# Substitutions in a minibinder against a cupin domain-containing protein

The target was a cupin domain-containing protein from the Terrabacteria group.

Target sequence: MFHVEFFGESVAAEQLDPDGNVATRILRYEAGADSSPMGVQKHDFWEEVYILEGSFVDLTLDQTFSAGEYACRPPGMPHGPWRTDEGVLTFEVRYRSV

Starting binder sequence: MKKIEEIEVTIQESESDGKIYYSVYMKLGDKEIYFELTIRKFDNPDMDLEELKKRGYGFVKRLAEVLARRFSKNPILKIIFYKIED

Predicted complex (target, then binder):
């Protein structure tokens, strides 16, 4: 098993650009996944995340997001790093404003 | 014997204690699927509450579309939306 720059595995995806900055994805992150190497991130797109199963903790907010919870990250919002101890399944949408 | 092509989706919006809830019911043949999206305002303190409702509603519609394609080749969503006061 190896981790590359991408910590999750796409279960279903529609992606309109090579970097995944415009996408609709169902992502599974394995237990122990940790985005700390990427640090706190900001990006120029909207990102909406809904937890289908499991949980993750946002280490900047010191908050856990569990199944049923939703995060909306407008462009420029600092977020992460995040960690999942048990693994997490998410539904995520990324897009630029129209 | 018909395939599931028109899928009834009921979306209820409610708001309580700094949270917005979307309760979503989908009829898929003789089964019903339920999920609830919880939006916590304090997670986005600079974002307008009305914008959060707009984004949340659009998001649950999109999720319903993804789920519907798991059960039908050509789903058409029939959405019934209402707000629950109090």
């Amino acid at each position: 098993m190896f981790h590359v720059e991408f910590f999750g595995e796409s279960v279903a995806a529609e992606q309109l650009d090579p970097d995944g900055n415009v996408a609709t994805r169902i992502l599974r992150y394995e237990a122990g996944a940790d985005s700390s190497p990427m640090g706190v991130q900001k990006h120029d797109f909207w990102e909406e995340v809904y937890i289908l199963e499991g949980s993750f903790v946002d280490l900047t907010l010191d908050q856990t997001f569990s199944a049923g919870e939703y995060a909306c990250r407008p462009p420029g919002m600092p977020h992460g790093p995040w960690r999942t101890d048990e693994g997490v399944l998410t539904f995520e949408v990324r897009y630029r404003s129209v | 014997m018909k395939k599931i092509e028109e899928i009834e989706v009921t979306i209820q919006e409610s708001e309580s204690d700094g949270k917005i809830y979307y309760s979503v019911y989908m009829k898929l043949g003789d089964k019903e699927i339920y999920f609830e999206l919880t939006i916590r305002k304090f997670d986005n303190p600079d974002m307008d509450l009305e914008e959060l409702k707009k984004r949340g509603y659009g998001f649950v519609k999109r999720l319903a579309e993804v789920l519907a394609r798991r059960f039908s080749k050509n789903p058409i969503l029939k959405i019934i939306f209402y707000k629950i006061e109090d």

All structures and effects on binding described here were computed predictions, not measurements.

## I39->F, R40->V and M47->R

In the starting binder, the first reference, strand residue I39 lay against target Y70. In the following loop, R40 formed a salt bridge with target E69, and M47 touched target W46, C72 and P74.

Together, the substitutions were predicted to weaken binding. The mutant had no reliable pose, though placing a charge against M47's largely nonpolar partners was one plausible cost.

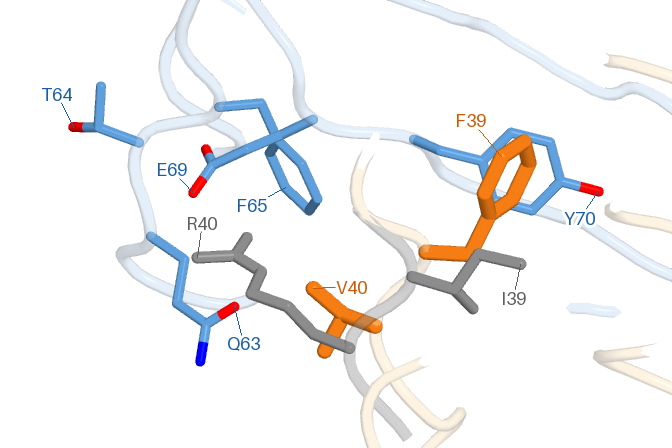
Binder R40->V and I39->F overlaid on the earlier pose near target F65, E69 and Y70, with old side chains gray, new ones orange and target residues blue. Only one of the repeated predictions is pictured each time, with dashes for its possible hydrogen bonds; the description keeps to bonds found in a majority of the models.

## L37->E and R40->Y

Binder L37, on the third strand, rested against target Y50 and Y70, while R40 paired with target E69.

Against the reference, this mutant likely lost heavily on binding. Its placement was uncertain, but a carboxylate would presumably be a poor replacement for leucine beside two aromatic rings.

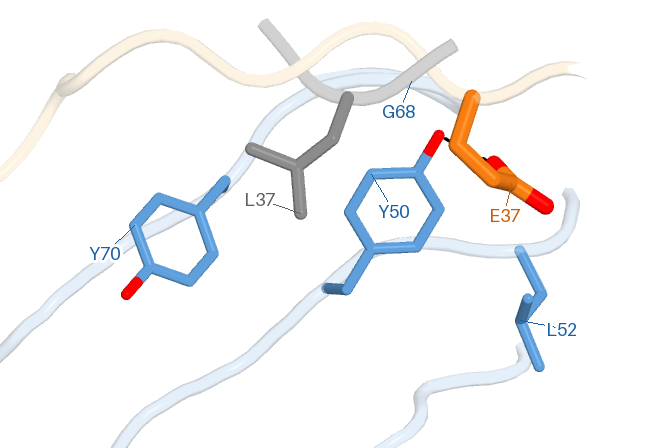
Binder L37->E beside target Y50, L52, G68 and Y70.

## L37->K and T38->K

Next to L37 and its tyrosine contacts, binder T38 made backbone hydrogen bonds with target G68 and Y70, pairing strand with strand.

Predicted binding was impaired, and no dependable pose emerged. Both charges tried at position 37 had accompanied losses, suggesting a nonpolar preference, although neither was tested alone.

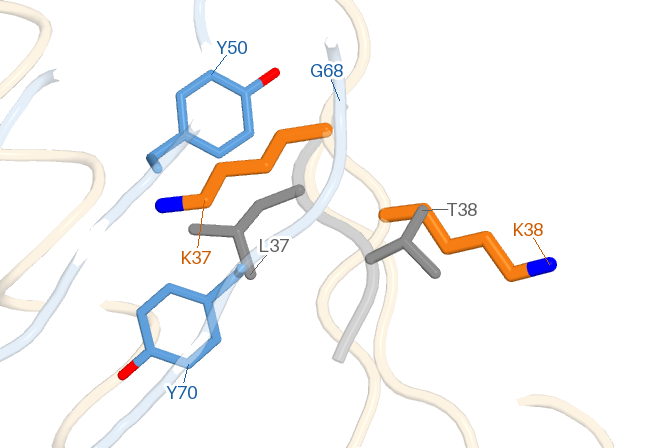
Binder L37->K and T38->K near target Y50, G68 and Y70.

## T38->R, R40->Y and N44->L

Binder T38 supplied strand pairing, R40 the salt bridge to target E69, and loop residue N44 a hydrogen bond to the backbone of target C72.

The combination appeared detrimental to predicted binding. Leucine's side chain cannot hydrogen-bond as asparagine's does, but without a trustworthy pose the cause remained open.

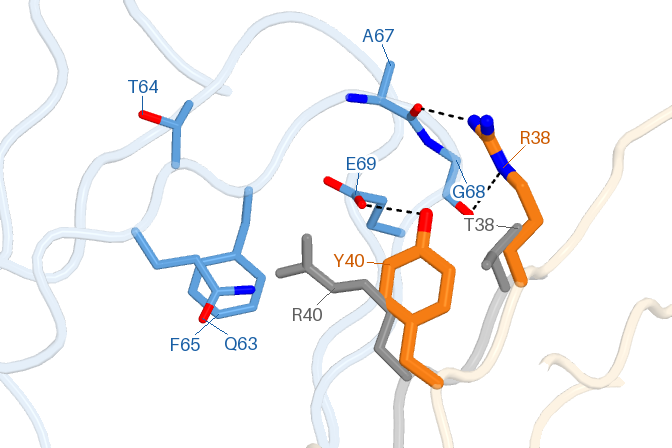
Binder T38->R and R40->Y near target F65, G68 and E69.

## R40->M, R55->K and F59->N

Besides R40, this mutant changed two residues of the binder's first helix. R55 touched target W46 and C72 and hydrogen-bonded to Y95. F59 sat among target E48, Y50, Y70, F91 and V93.

These substitutions were expected to weaken binding, and the starting design remained the reference. No convincing pose was found. Lysine may have lacked arginine's reach toward target Y95, but the three effects could not be separated.

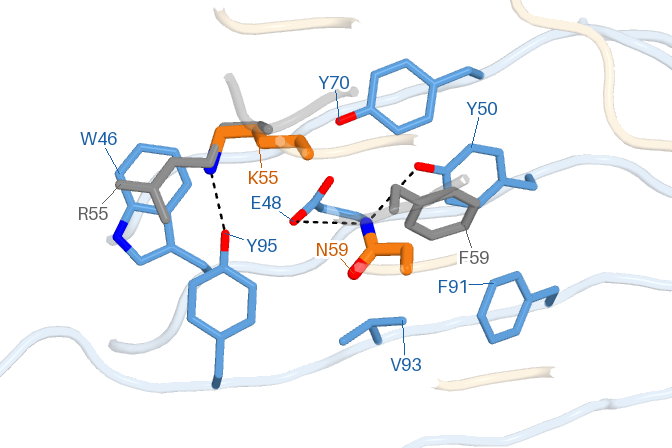
Binder F59->N and R55->K near target W46, E48, Y70, F91 and Y95.

## D43->K and P45->S

Both positions lay in the binder's loop. D43 touched target F65, and P45 had no consistent target contact.

This mutant likely won on binding by a wide margin and became the reference. K43 hydrogen-bonded to the backbones of target L61 and D62, and met Q63 through both packing and its own backbone. S45 only grazed target M77.

The pose shifted: binder R40 gained backbone pairing with target Y70 and K41 a backbone bond to Q63, while binder N44 lost its bond to C72. Lysine can donate hydrogen bonds to backbone carbonyls, which aspartate normally cannot, and removing proline may have freed the loop. Either could have contributed.

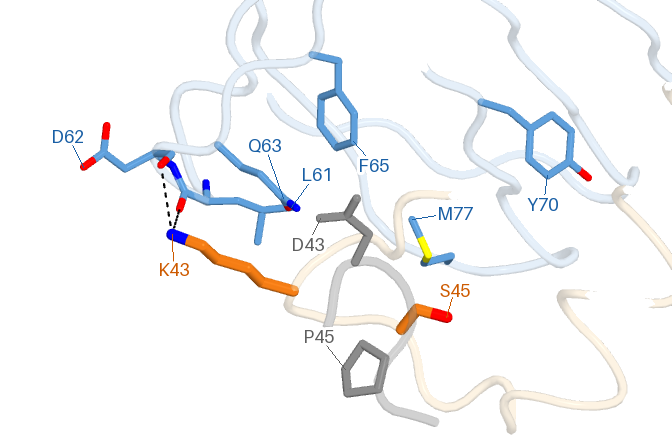
Binder D43->K and P45->S near target L61, D62, Q63 and M77.

## E36->F, R40->L and S45->M

Binder E36 hydrogen-bonded through its backbone to target Y50, and S45 skimmed M77. Besides its salt bridge and backbone pairing, R40 now bonded to the backbone of target T64 and lay against F65 and E69.

In the prediction, binding was impaired. F36 kept the backbone bond, and M45 made only faint contacts. L40 retained the packing and pairing but lost both polar side-chain interactions. Binder M47 also left target C72, so several small losses may have added up.

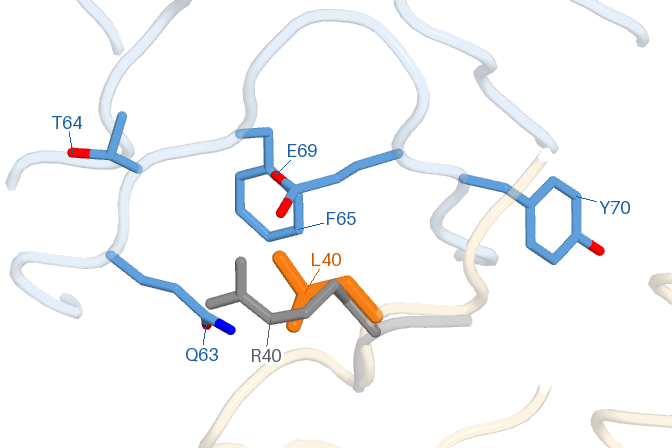
Binder R40->L beside target T64, F65, E69 and Y70.

## R40->L and V66->Y

R40->L was now combined with a substitution at binder V66, a helix residue touching target F91.

The pair appeared inconsequential for predicted binding and was not kept. L40 again lacked the salt bridge, while Y66 reached target I26 as well as F91. Unless these effects cancelled, arginine was dispensable at position 40, pointing to E36->F or S45->M in the previous loss.

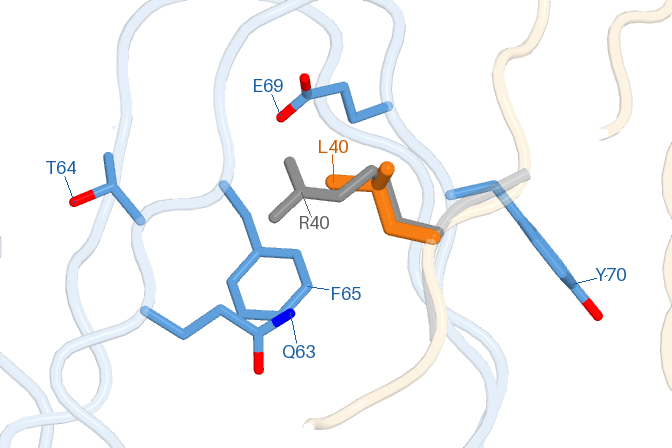
Binder R40->L near target Q63, F65, E69 and Y70.

## M47->F and R55->W

Binder M47 and R55 both leaned on target W46. M47 also touched target C72 and P74, and R55 bonded to Y95.

The substitutions were predicted to weaken binding sharply, leaving no credible pose. Two rigid aromatic groups may have fitted poorly where flexible chains had lain.

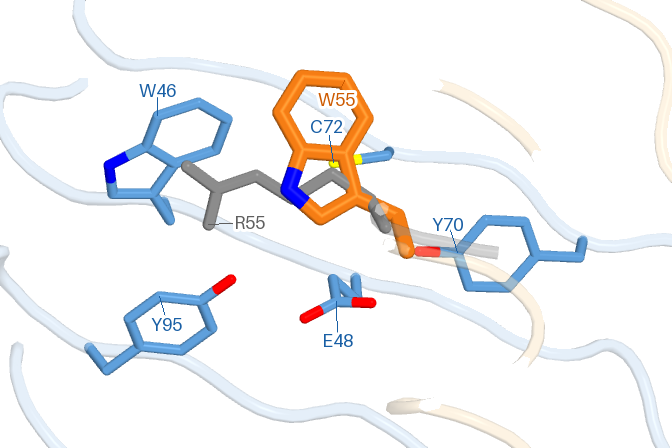
Binder R55->W near target W46, C72 and Y95.

## L49->E and F59->V

In the binder's helix, L49 had no lasting target contact, whereas F59 covered target E48, Y50, Y70, F91 and V93.

This mutant likely tied on binding, so the reference stood. E49 made no steady contact either, and V59 kept all of phenylalanine's partners except V93. Binder F35 reached target Y50, and R62 reached F91. A large ring at position 59 thus seemed unnecessary, perhaps because other residues compensated.

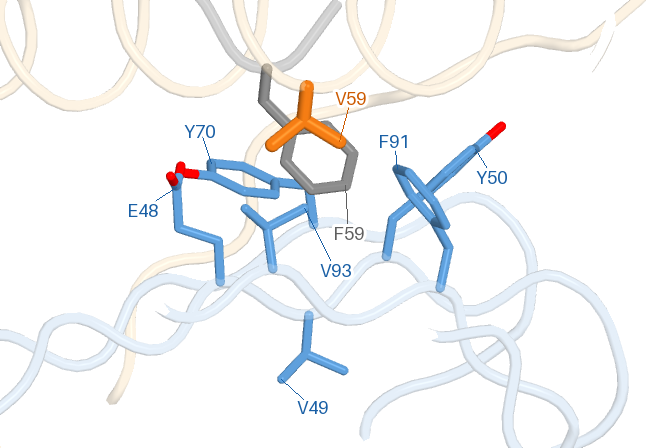
Binder F59->V among target E48, Y50, Y70, F91 and V93.

## T38->K, F59->N and R62->K

Binder T38 paired with the target strand and touched E69, while F59 occupied the patch beside target E48. Further along the helix, R62 touched target V22 and V93 and hydrogen-bonded to T24.

Predicted binding was improved, and all three substitutions were carried forward. K38 kept the pairing and added a salt bridge to target E69. N59 hydrogen-bonded to target E48 while touching Y70 and F91, and K62 lay against T24 and F91. Binder F35 also reached target Y50, and R55 gained a backbone bond to Y70.

Giving two target carboxylates polar partners plausibly helped. Both T38->K and F59->N had appeared in losing mutants, so their value seemed to depend on the surrounding sequence.

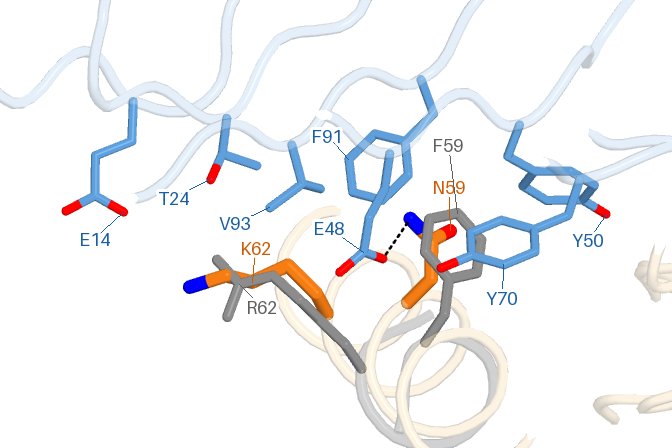
Binder F59->N and R62->K near target T24, E48, Y70 and F91.

## K43->S, M47->V and R70->K

Binder K43 held target L61, D62 and Q63, and M47 touched W46, C72 and P74. The binder's helix residue R70 rested on target V11.

The set appeared strongly detrimental to predicted binding. S43 kept only the backbone bond to target Q63, V47 lost C72, and K70 merely brushed E5. Each new side chain was shorter, so lost reach was a likely explanation.

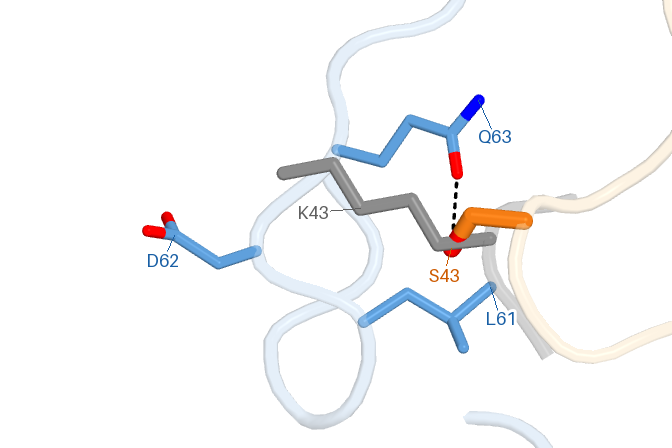
Binder K43->S beside target L61, D62 and Q63.

## R40->V, K41->R and F42->I

In the binder's loop, R40 contacted target T64, F65, E69 and Y70, and K41 bonded through its backbone to Q63. F42 nestled among target L61, F65, A71, C72, R73 and M77.

The substitutions were predicted to improve binding, and this mutant became the reference. V40 kept the packing against target F65 and E69 and the pairing with Y70, R41 kept the backbone bond, and I42 touched F65, A71, R73 and M77. Binder K43 gained packing against target L61, but both salt bridges to E69 disappeared.

The contacts did not readily explain the gain. Compact, branched side chains may have seated this loop better, although R40->V had been part of a loss in the starting design.

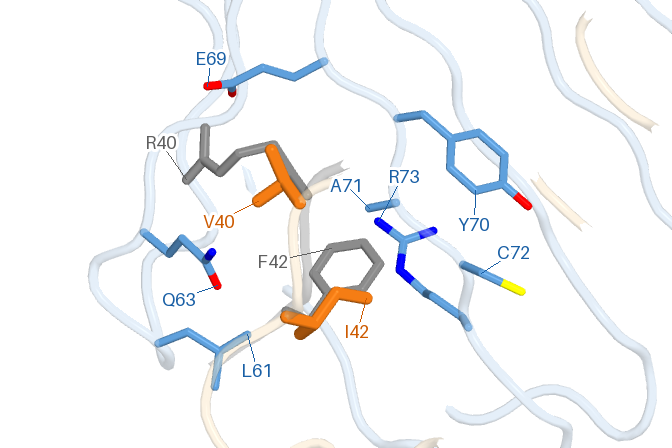
Binder F42->I and R40->V near target E69, Y70, A71 and R73.

## K38->A, I42->Q and L63->P

Binder K38 paired with target G68 and Y70, I42 sat beside F65 and M77, and helix residue L63 touched target Y50 and F91.

Against the reference, this mutant likely lost badly on binding, and its pose was unresolved. Proline tends to disrupt helices, and glutamine brought a polar group to a mostly nonpolar site. Either could have been responsible.

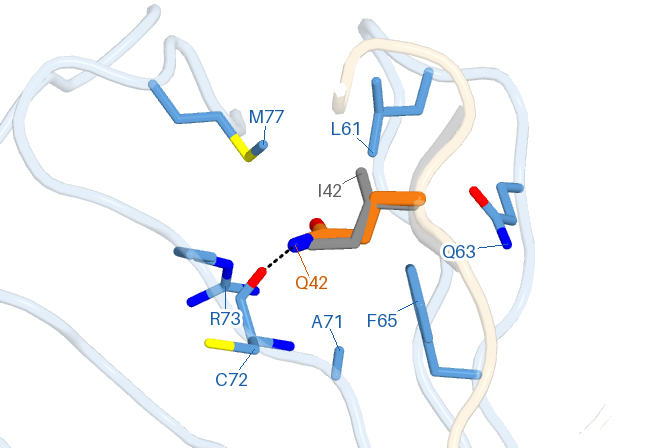
Binder I42->Q near target F65, A71, R73 and M77.

## V40->F, I42->Y and E51->T

Binder V40 and I42 shared target F65, while helix residue E51 lightly touched target W46.

Computed binding was greatly impaired. Yet F40 kept valine's contacts, Y42 added target L61 and a hydrogen bond to R73, and binder K38 regained its salt bridge. T51 had no steady contact, binder K43 lost its packing against target L61, and R55 lost its bond to Y70. These changes hardly explained so large a loss, though two adjacent rings might have strained the loop.

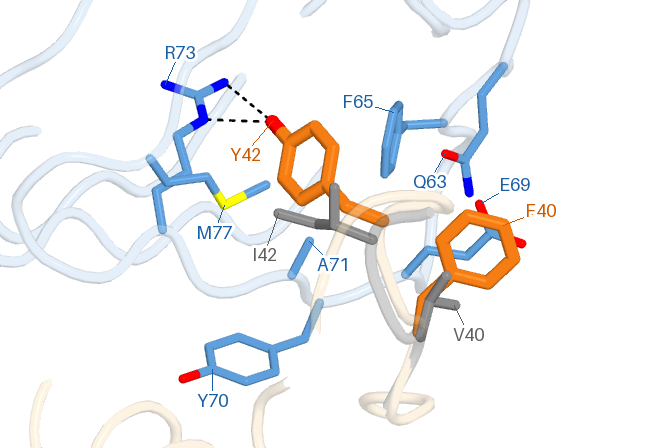
Binder I42->Y and V40->F near target F65, E69, R73 and M77.

## F35->M and K62->R

Binder F35, on the third strand, lay against target Y50, and K62 against target F91 and V93.

The pair appeared detrimental to predicted binding. M35 scarcely reached target Y50, whereas R62 kept lysine's partners and added a hydrogen bond to T24. Lost aromatic packing was the more visible cost, though it was not isolated.

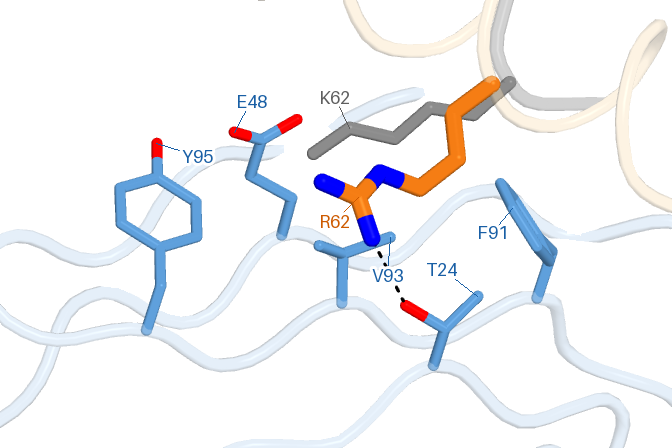
Binder K62->R near target T24, F91 and V93.

## K43->W and V66->Q

Binder K43 gripped target L61, D62 and Q63, and V66 touched target F91.

These substitutions were expected to weaken binding severely, and the mutant could not be placed reliably. Tryptophan probably could not reproduce lysine's hydrogen bonds, and glutamine may have suited target F91 less well than valine or tyrosine.

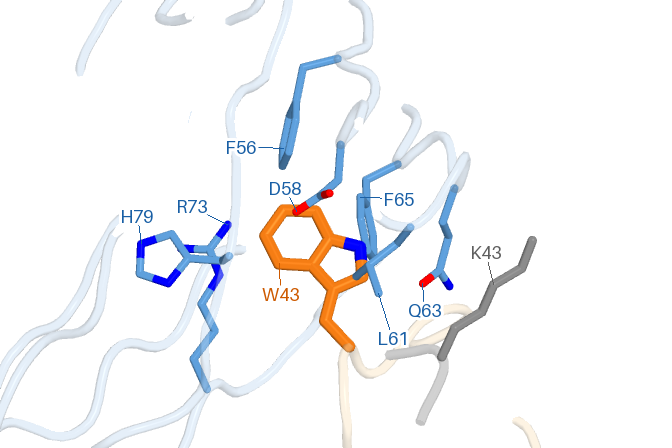
Binder K43->W overlaid on the earlier pose near target L61, Q63 and F65.

## V40->E, S45->D and R70->Y

Binder V40 lay against target F65 and E69, S45 grazed target M77, and R70 touched target V11.

This mutant likely lost on binding by a large margin, with no settled pose. It added two negative charges and removed a positive one, and repulsion between binder E40 and target E69 was a reasonable suspect.

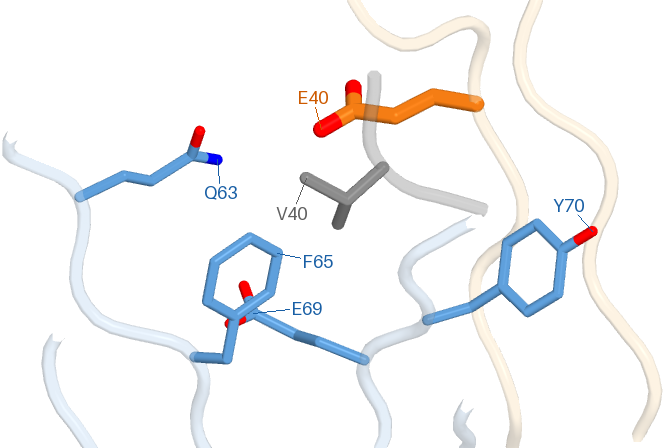
Binder V40->E near target F65, E69 and Y70.

## I39->L, K43->A and R55->E

Binder I39 by now only skimmed target Y70. K43 held target L61 through Q63, and R55 touched target W46 and bonded to Y70 and Y95.

Predicted binding was severely impaired, and no dependable pose remained. Alanine could not make lysine's side-chain bonds, and glutamate at position 55 may have been repelled by nearby target E48.

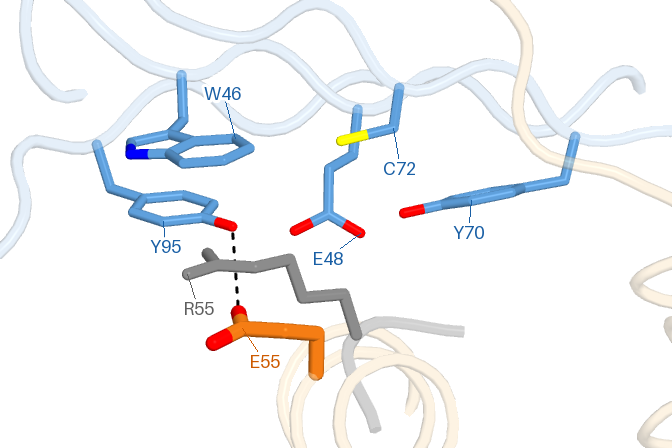
Binder R55->E near target W46, E48, Y70 and Y95.

## The final design and the target's preferences

The best design was the reference established by R40->V, K41->R and F42->I. It also carried T38->K, D43->K, P45->S, F59->N and R62->K. It was predicted to bind far better than the starting design, with a confidently modelled interface.

Final binder sequence: MKKIEEIEVTIQESESDGKIYYSVYMKLGDKEIYFELKIVRIKNSDMDLEELKKRGYGNVKKLAEVLARRFSKNPILKIIFYKIED

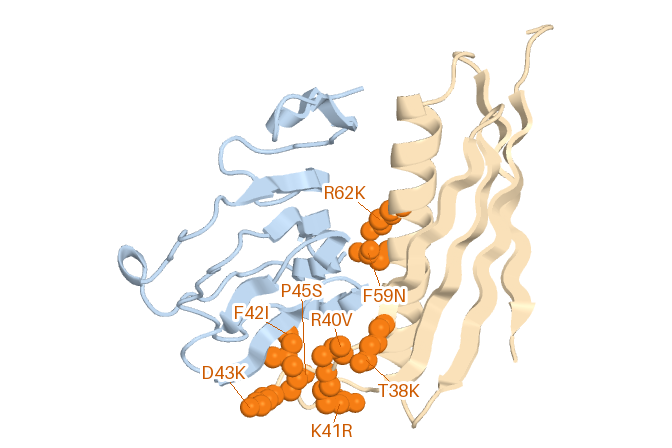
The final complex, with the target pale blue, the binder pale orange and side chains that differ from the start as orange spheres.

The predictions favored a binder strand paired with target G68 and Y70 through the backbones of positions 38 and 40, with aromatic F35 and nonpolar L37 against target Y50. Salt bridges to target E69 seemed optional. In the loop, they favored compact nonpolar side chains at 40 and 42 beside target F65, lysine at 43 reaching the backbones of target L61 and D62, and flexible methionine at 47 against W46.

Along the helix, they favored arginine at 55 for target W46 and Y95, and a small hydrogen-bonding residue at 59 for E48, although nonpolar residues were also tolerated there. Binder K62, L63 and V66 covered target F91.

Because substitutions always came in groups, the warnings applied to combinations. The predictions disfavored mutants with a charge at binder position 37, an acid at 40, aromatic rings at both 40 and 42, proline at 63, or any of the tested replacements for K43, M47 and R55.